The target is a CheW-like domain-containing protein from Cyanophyceae, possibly just one domain of it. The binder is a helical minibinder of 63 residues.

Target sequence: MIMTIYSHHRSRRLANKNKENTRQIVTFLLGKEWFALPIDAIQKVVQLGKIYGDPQQKGISLTHYQGQELLVIDVARRIFGTEVLLSHKDTEQTRFLLIIHNKNNEIVGLPIDSPPSILRIPESALIPLPDIYLTQGNIDCISSTLIQVNEQQSFFLLDVSQLMSVKGDHLSVTH

Starting binder: MSEKEKELEKFRRQQLSPFRLMKRRGELNDEVLEKIAKVFEFDSAEDMVKFYDAAEEELEKEQ

Modelled complex:
């Protein structure tokens, strides 16, 4: 069985080493690539409802959330442009929306292309992206960090500040 | 395989995801490929492309 007291003693010794070196992330697909956010950047996960207000498909739209309009930033479109996003034909065609927040209670919605998962990773899994990708790639909204859990599993870490910069362009518009 | 060769292989495989991302974005022109191949210690950009094509194929087989 599983977990409580016996696990706690061994986990506590390992966690004291690993607790200084672990963090939790939320993982998901954008298009065909895996991405992540720190768990504390996410206020809530909801099913994506109706989105509107983007007739030119610029990747910035609106949805209703908790009785108010919420800005929705389609990061997959911003990173991949016109590249075809994954079809979720093997799922019930449900898209999820991550409600992302910062310390200033600003929020924005991020549509994602898979159900999200929570993963605890060692801090040693955080490796820098080689500078060549940062200088040549023109990659919007991702940080300079790749999360490499093992040889087969990695995630691009999104940059919350860059996501909020898109919302910041609209913050001058009072409700 | 030596420990040094194992570490280089691990480093190269860690770059599969960023390499795929740049490819999907259309950002791998000849100049960029040459720069990346030098950083990743490949003998040529052609060898690097073959390596990542094979690695991507292996990943797809594991699905």
């Amino acid at each position: 069985m599983i977990m409580t007291i016996y696990s706690h003693h061994r986990s506590r010794r390992l966690a004291n080493k690993n607790k200084e070196n672990t963090r939790q992330i939320v993982t998901f697909l954008l298009g065909k690539e895996w991405f992540a956010l720190p768990i504390d950047a996410i206020q809530k996960v909801v099913q994506l409802g109706k989105i509107y207000g983007d007739p030119q498909q610029k990747g910035i739209s609106l949805t209703h959330y908790q009785g108010q309009e919420l800005l929705v930033i389609d990061v997959a479109r911003r990173i991949f442009g016109t590249e075809v996003l994954l079809s979720h034909k093997d799922t019930e065609q449900t898209r999820f929306l991550l409600i992302i927040h910062n310390k200033n209670n600003e929020i924005v919605g991020l549509p994602i292309d898979s159900p999200p998962s929570i993963l605890r990773i060692p801090e040693s899994a955080l490796i820098p992206l080689p500078d060549i990708y940062l200088t040549q790639g023109n990659i919007d909204c991702i940080s300079s960090t790749l999360i490499q859990v093992n040889e087969q599993q990695s995630f691009f870490l999104l940059d919350v500040s860059q996501l909020m910069s898109v919302k910041g362009d609209h913050l001058s518009v009072t409700h | 395989m030596s420990e040094k060769e194992k570490e280089l292989e691990k480093f190269r495989r860690q770059q599969l995801s960023p390499f795929r991302l740049m490819k999907r974005r259309g950002e791998l022109n000849d100049e960029v490929l040459e720069k990346i191949a030098k950083v990743f210690e490949f003998d040529s950009a052609e060898d690097m492309v073959k390596f990542y094509d094979a690695a991507e194929e292996e990943l797809e087989k594991e699905q």

The target site includes helical residues such as Ile79, Phe80, Ile132 and Tyr133, strand residues such as Glu33 and Phe156, and loop residues such as Pro130 and Ile139. All structures and outcomes here come from prediction, and none has been measured. Every swap is made in the binder, and each variant is compared with the current lead, the best design so far. The first lead is the starting binder, which cannot be placed on the target with confidence.

Problem: What does Gln15→Gly/Arg24→Glu do in helix 1?

Solution: It underperforms in silico, and the starting binder stays. Neither design docks reliably, so contacts offer no explanation. Glycine tends to loosen a helix and the other swap reverses a charge, so either could contribute.

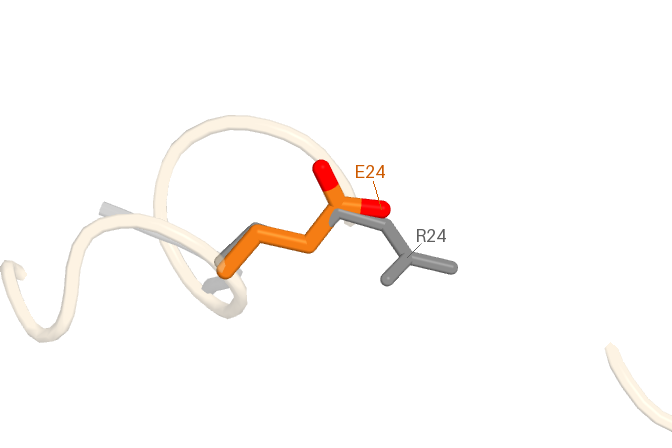
Arg24→Glu, with the old binder laid onto the new pose, the old side chain gray and the new one orange; target residues, blue in these close-ups, are too distant to appear. Dashes in these pictures mark polar contacts in a single prediction; the text goes by what most predictions agree on, which may be fewer bonds.

Problem: How does Leu21→Lys/Phe40→Tyr, in helices 1 and 2, compare?

Solution: This variant ranks lower and is dropped. Both swaps make a hydrophobic side chain more polar, but the placement is still too uncertain to show which matters.

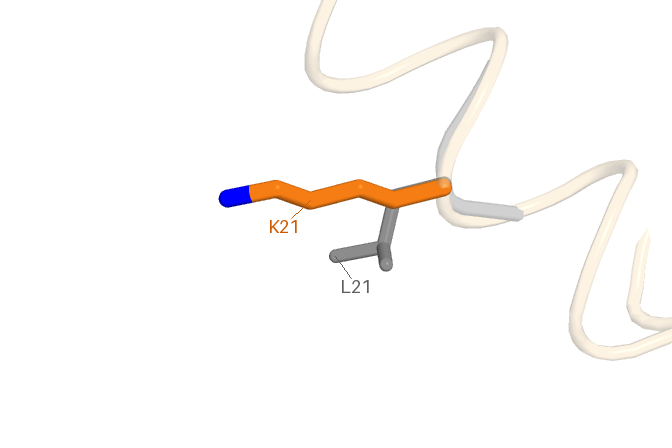
Leu21→Lys, with the old binder laid onto the new pose and no target residue in range.

Problem: What follows from Val39→Glu in helix 2?

Solution: It outperforms the start in silico and becomes the current lead. The binder now has a credible pose, yet Glu39 makes no consistent contact with the target. Replacing a β-branched valine may steady the helix, though that is an inference.

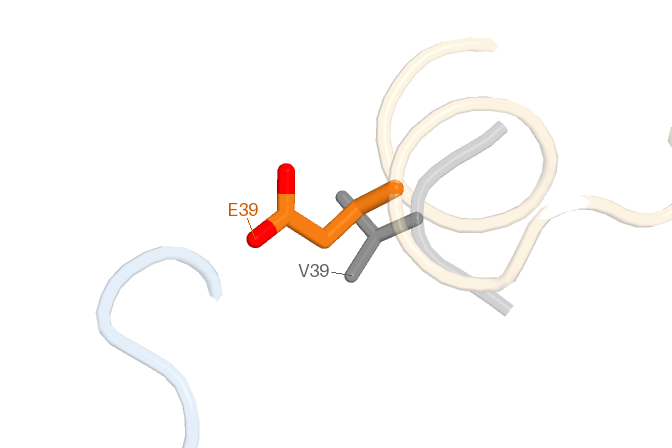
Val39→Glu, with no target residue near enough to draw.

Problem: How does Leu21→Met/Arg25→Trp fare in helix 1?

Solution: It is inferior by the score, and the pose turns uncertain. In the lead, Leu21 rests against the target's Phe80, Ile139 and Phe156. Arg25 lies against target Ile79 and Ile139 and hydrogen-bonds to the backbone of Ile79 and Asn138. Tryptophan probably cannot reproduce that reach, although the methionine may share the blame.

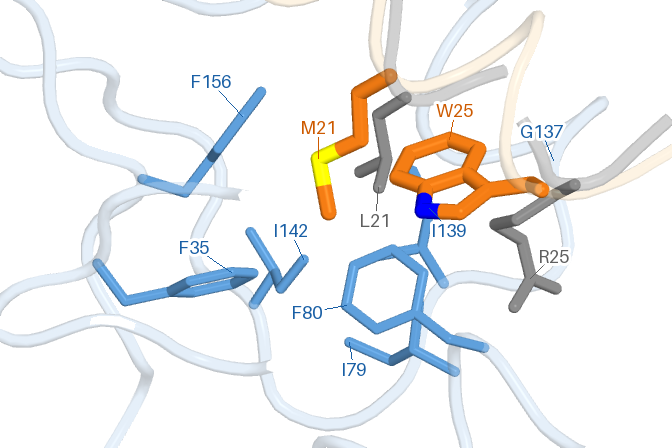
Leu21→Met/Arg25→Trp beside target Ile79, Phe80, Ile139 and Phe156.

Problem: What is the effect of Ala54→Glu/Leu59→Glu in helix 3?

Solution: The ranking is about level, and the lead is kept. Position 54 has no regular target partner either way. Leu59 leans on target Gln152, which Glu59 only grazes, while binder Glu27 gains contact with target Gly137. The Gln152 contact seems to count for little.

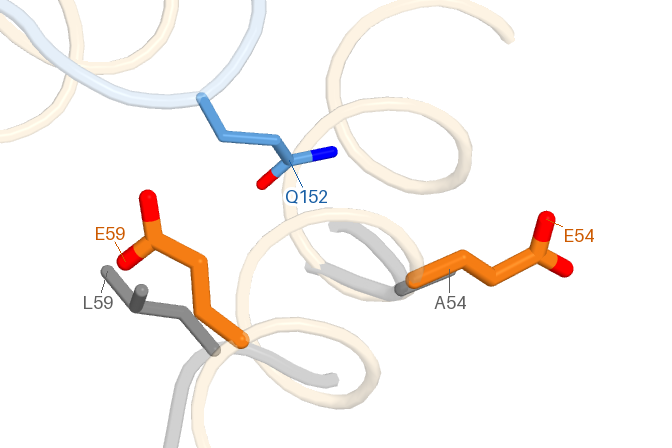
Ala54→Glu/Leu59→Glu near target Gln152, with the old binder laid onto the new pose.

Problem: What happens with Arg20→Lys/Leu21→Gln in helix 1?

Solution: The pair is computed to be unfavorable, and no reliable pose remains. In the lead, Arg20 forms a salt bridge with target Glu33. Lysine keeps the charge with a shorter reach, while glutamine puts a polar amide where Leu21 met hydrophobic side chains. Either could be costly.

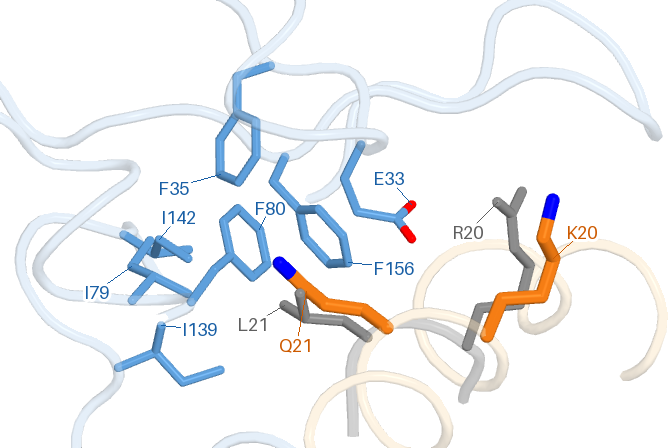
Arg20→Lys/Leu21→Gln with target Glu33, Phe80, Ile139 and Phe156.

Problem: Where does Glu27→Leu/Leu59→His, in a loop and helix 3, place?

Solution: It ranks higher, and both swaps carry forward. Glu27 only brushed the target's Gly137 and Asn138, whereas Leu27 settles against Gly137 and Ile139. His59 makes just slight contact with target Gln152. Binder Arg24 is no longer close to the like charge of target Lys32, and binder Arg25 loses its bond to the target's Asn138 backbone. Added hydrophobic contact or reduced repulsion might help, but neither swap is isolated.

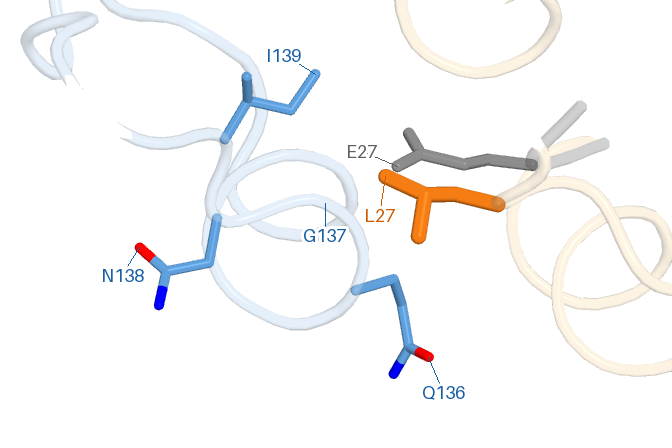
Glu27→Leu beside target Gly137, Asn138 and Ile139.

Problem: What does Phe40→Ile do in helix 2?

Solution: The swap underperforms in silico and is discarded. Phe40 nestles against the target's Pro130, Ile132 and Tyr133, while Ile40 keeps no lasting hold on them. Hydrophobicity alone appears insufficient, and the ring's size and shape probably matter.

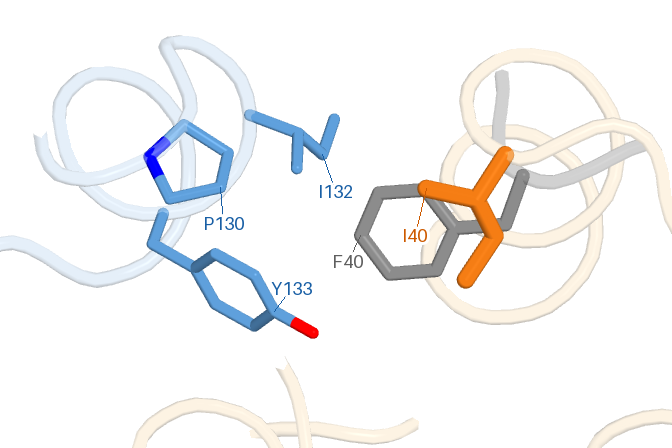
Phe40→Ile with target Pro130, Ile132 and Tyr133.

Problem: How does Pro18→Val/Arg20→Ile compare in helix 1?

Solution: It ranks below the current lead. Pro18 fits among the target's Leu129, Tyr133, Leu146 and Phe156. Val18 keeps Tyr133 and Phe156 and meets Pro130, but loses the leucines. Ile20 cannot form the salt bridge to target Glu33. Contacts from binder Gln15 to target Pro130 and binder Met22 to target Gln136 also go, so there are several plausible causes.

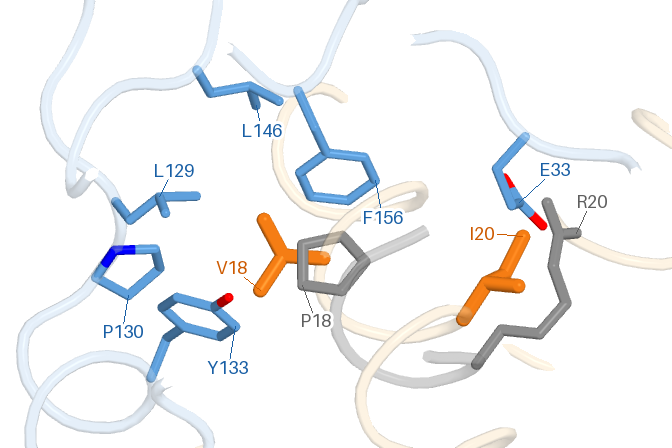
Pro18→Val/Arg20→Ile with target Glu33, Leu129, Tyr133, Leu146 and Phe156.

Problem: What comes of Phe11→Tyr/Arg20→Val, also in helix 1?

Solution: This variant is inferior by the score and is set aside. Either ring at position 11 just skims target Pro130. Val20 trades the salt bridge for a faint touch on target Glu33, which makes it the likelier cause.

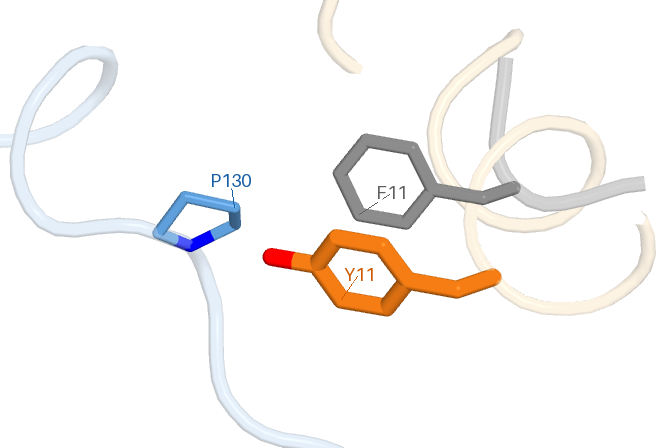
Phe11→Tyr beside target Pro130.

Problem: How does Arg25→Tyr fare by itself in helix 1?

Solution: It is computed to be unfavorable, and the placement becomes doubtful. In the current lead, Arg25 lies along the target's Ile79 and Phe80 and hydrogen-bonds to the Ile79 backbone. A rigid ring seems a poor substitute for a flexible chain tipped with hydrogen-bond donors.

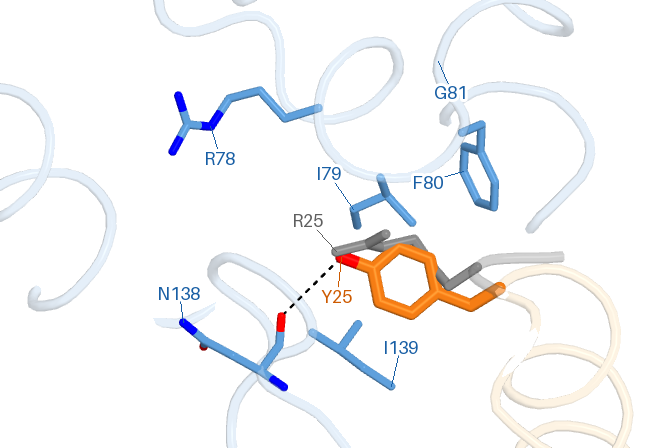
Arg25→Tyr near target Ile79, Phe80 and Ile139.

Problem: What is the effect of Leu27→Gly in the loop?

Solution: It scores about the same, so Leu27 stays. Glycine gives up the contacts with target Gly137 and Ile139. Binder Met22 shifts from target Gln136 to Ile139, and binder Arg25 leaves target Phe80 and moves its backbone bond from Ile79 to Gly137. These neighbors may compensate, and the leucine's packing looks dispensable.

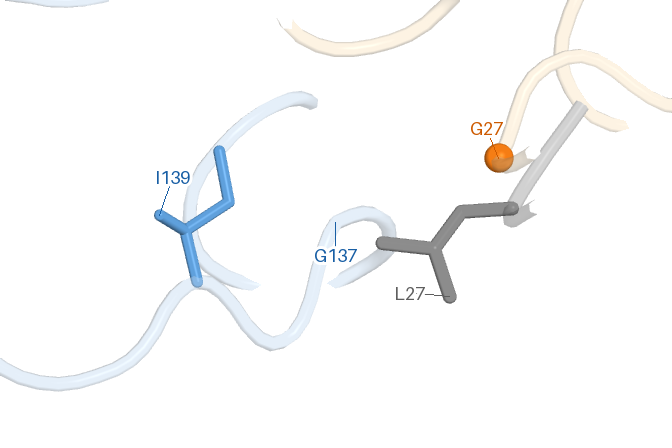
Leu27→Gly with target Gly137 and Ile139.

Problem: What does Ser17→Asn/Glu39→Arg do in helices 1 and 2?

Solution: It ranks lower, and the lead holds. Asn17 preserves the serine's hydrogen bond to target Ser154 and its contact with Phe156. Glu39 now sits against target Ile132 in the lead, whereas Arg39 only grazes Asp131 and Ile132. Position 39 is the likelier cause, even though arginine's charge complements the aspartate.

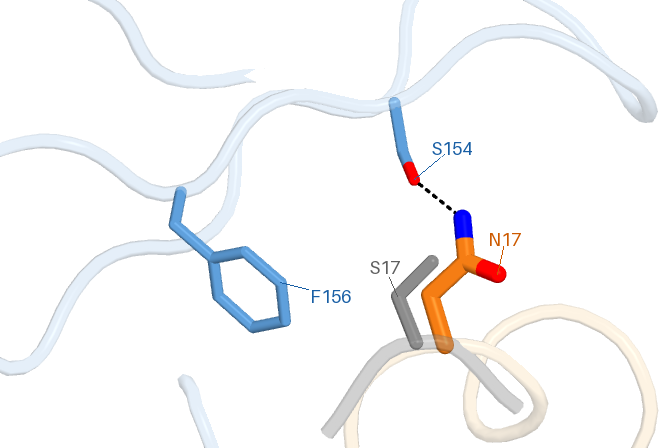
Ser17→Asn with target Ser154 and Phe156.

Problem: How does Ser2→Thr/Arg24→Thr, at the N-terminus and in helix 1, compare?

Solution: It is superior by the score and takes over as lead. Position 2 has no stable target contact. Arg24 rested on target Phe80, while Thr24 lightly touches Phe80 and Val84. Binder Arg20 adds packing against target Glu33, and binder Arg25 loses packing against target Ile79. This mixed exchange does not clearly explain the gain.

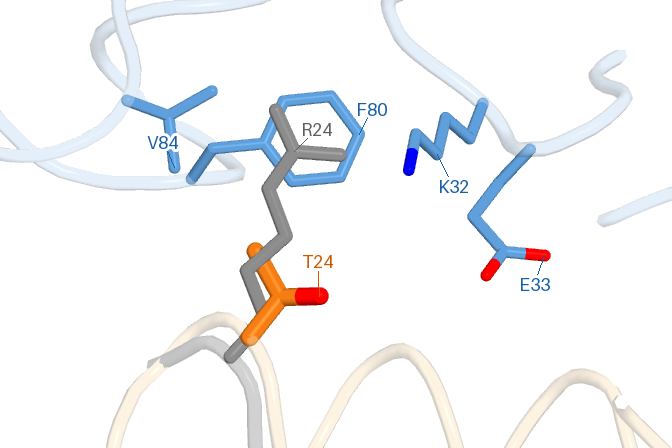
Arg24→Thr near target Lys32, Glu33, Phe80 and Val84.

Problem: What happens with Leu8→Arg/Met48→Ala in helices 1 and 3?

Solution: The variant outperforms the lead in silico and replaces it. Neither position engages the target consistently, so the effect is presumably indirect. The binder's Pro18, Arg25 and Val32 gain contact with the target's Pro130, Ile139 and Ile132, respectively. Target Tyr133 loses its contact with binder Pro18 and its hydrogen bond to the backbone of binder Phe19, and binder Met22 leaves target Gln136.

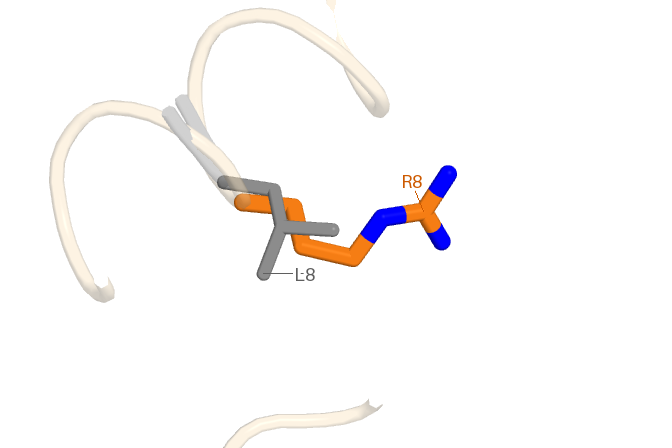
Leu8→Arg, with no target residue close enough to show.

Problem: Where does Glu56→Asn/Glu62→Gln in helix 3 place?

Solution: It is computed to be favorable, and both swaps are kept. Position 56 has no regular target partner, and position 62 only skims target Gln152 before and after. Binder Met22 regains target Gln136. Removing negative charge may help this acidic helix, but the contacts say little about why.

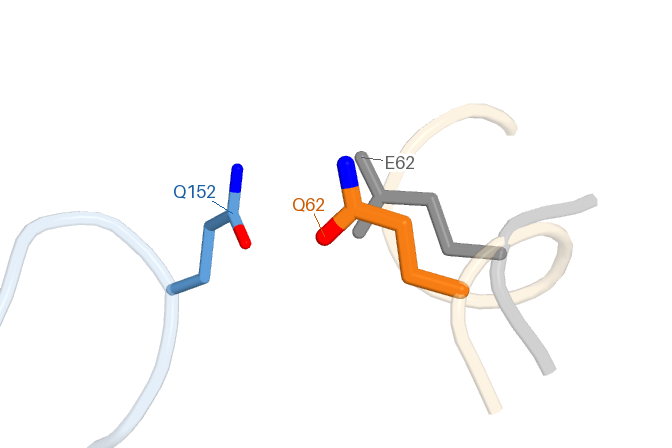
Glu62→Gln beside target Gln152.

Problem: What does Arg25→Tyr do in the current lead?

Solution: It ranks far lower and is rejected. Tyr25 keeps contact with target Phe80 but loses Ile139 and the hydrogen bond to the Ile79 backbone. Binder Arg20 also loses its bond to the backbone of target Lys32 and its packing against Glu33. A new hydrogen bond from binder Gln62 to target Gln152 does not compensate. The ring appears to unsettle the interface beyond its own position.

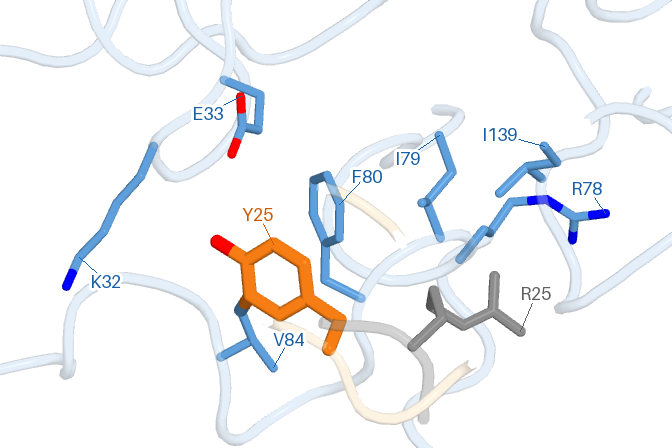
Arg25→Tyr with target Lys32, Glu33, Ile79, Phe80 and Ile139.

The best design is the lead reached with Glu56→Asn/Glu62→Gln, which also carries Ser2→Thr/Leu8→Arg/Arg24→Thr/Glu27→Leu/Val39→Glu/Met48→Ala/Leu59→His. It ranks far higher than the start, and its interface is predicted with confidence.

Final binder: MTEKEKEREKFRRQQLSPFRLMKTRGLLNDEVLEKIAKEFEFDSAEDAVKFYDAANEEHEKQQ

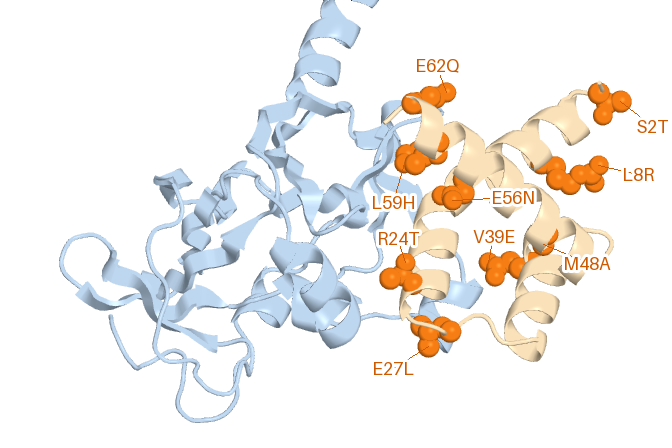
The final complex, with the target pale blue, the binder pale orange and side chains that differ from the start as orange spheres.

The predictions favor a hydrophobic center with polar anchors in the binder's helix 1. Leu21 covers target Phe80, Ile139 and Phe156, and compact Pro18 fits against target Leu129, Pro130, Leu146 and Phe156. Beside them, Ser17 hydrogen-bonds to target Ser154, and Met22 meets target Tyr133 and Gln136. Arginine is favored at 20, for target Glu33 and the Lys32 backbone, and at 25, for the target's Ile79 backbone.

In helix 2, the predictions favor phenylalanine at 40, against target Pro130 and Ile132, with binder Val32, Lys35 and Ile36 also gathered around Ile132. Glutamate suits position 39, where it ends up hydrogen-bonded to the backbone of target Asp131 and Ile132 despite the nearby like charge. Positions 27, 54 and 59 look tolerant.

The clearest things to avoid, each tested alone, are tyrosine at 25, isoleucine at 40 and valine at 39. Replacing Pro18, Arg20 or Leu21, or putting arginine at 39, also looks unfavorable, though those swaps were only tested in pairs.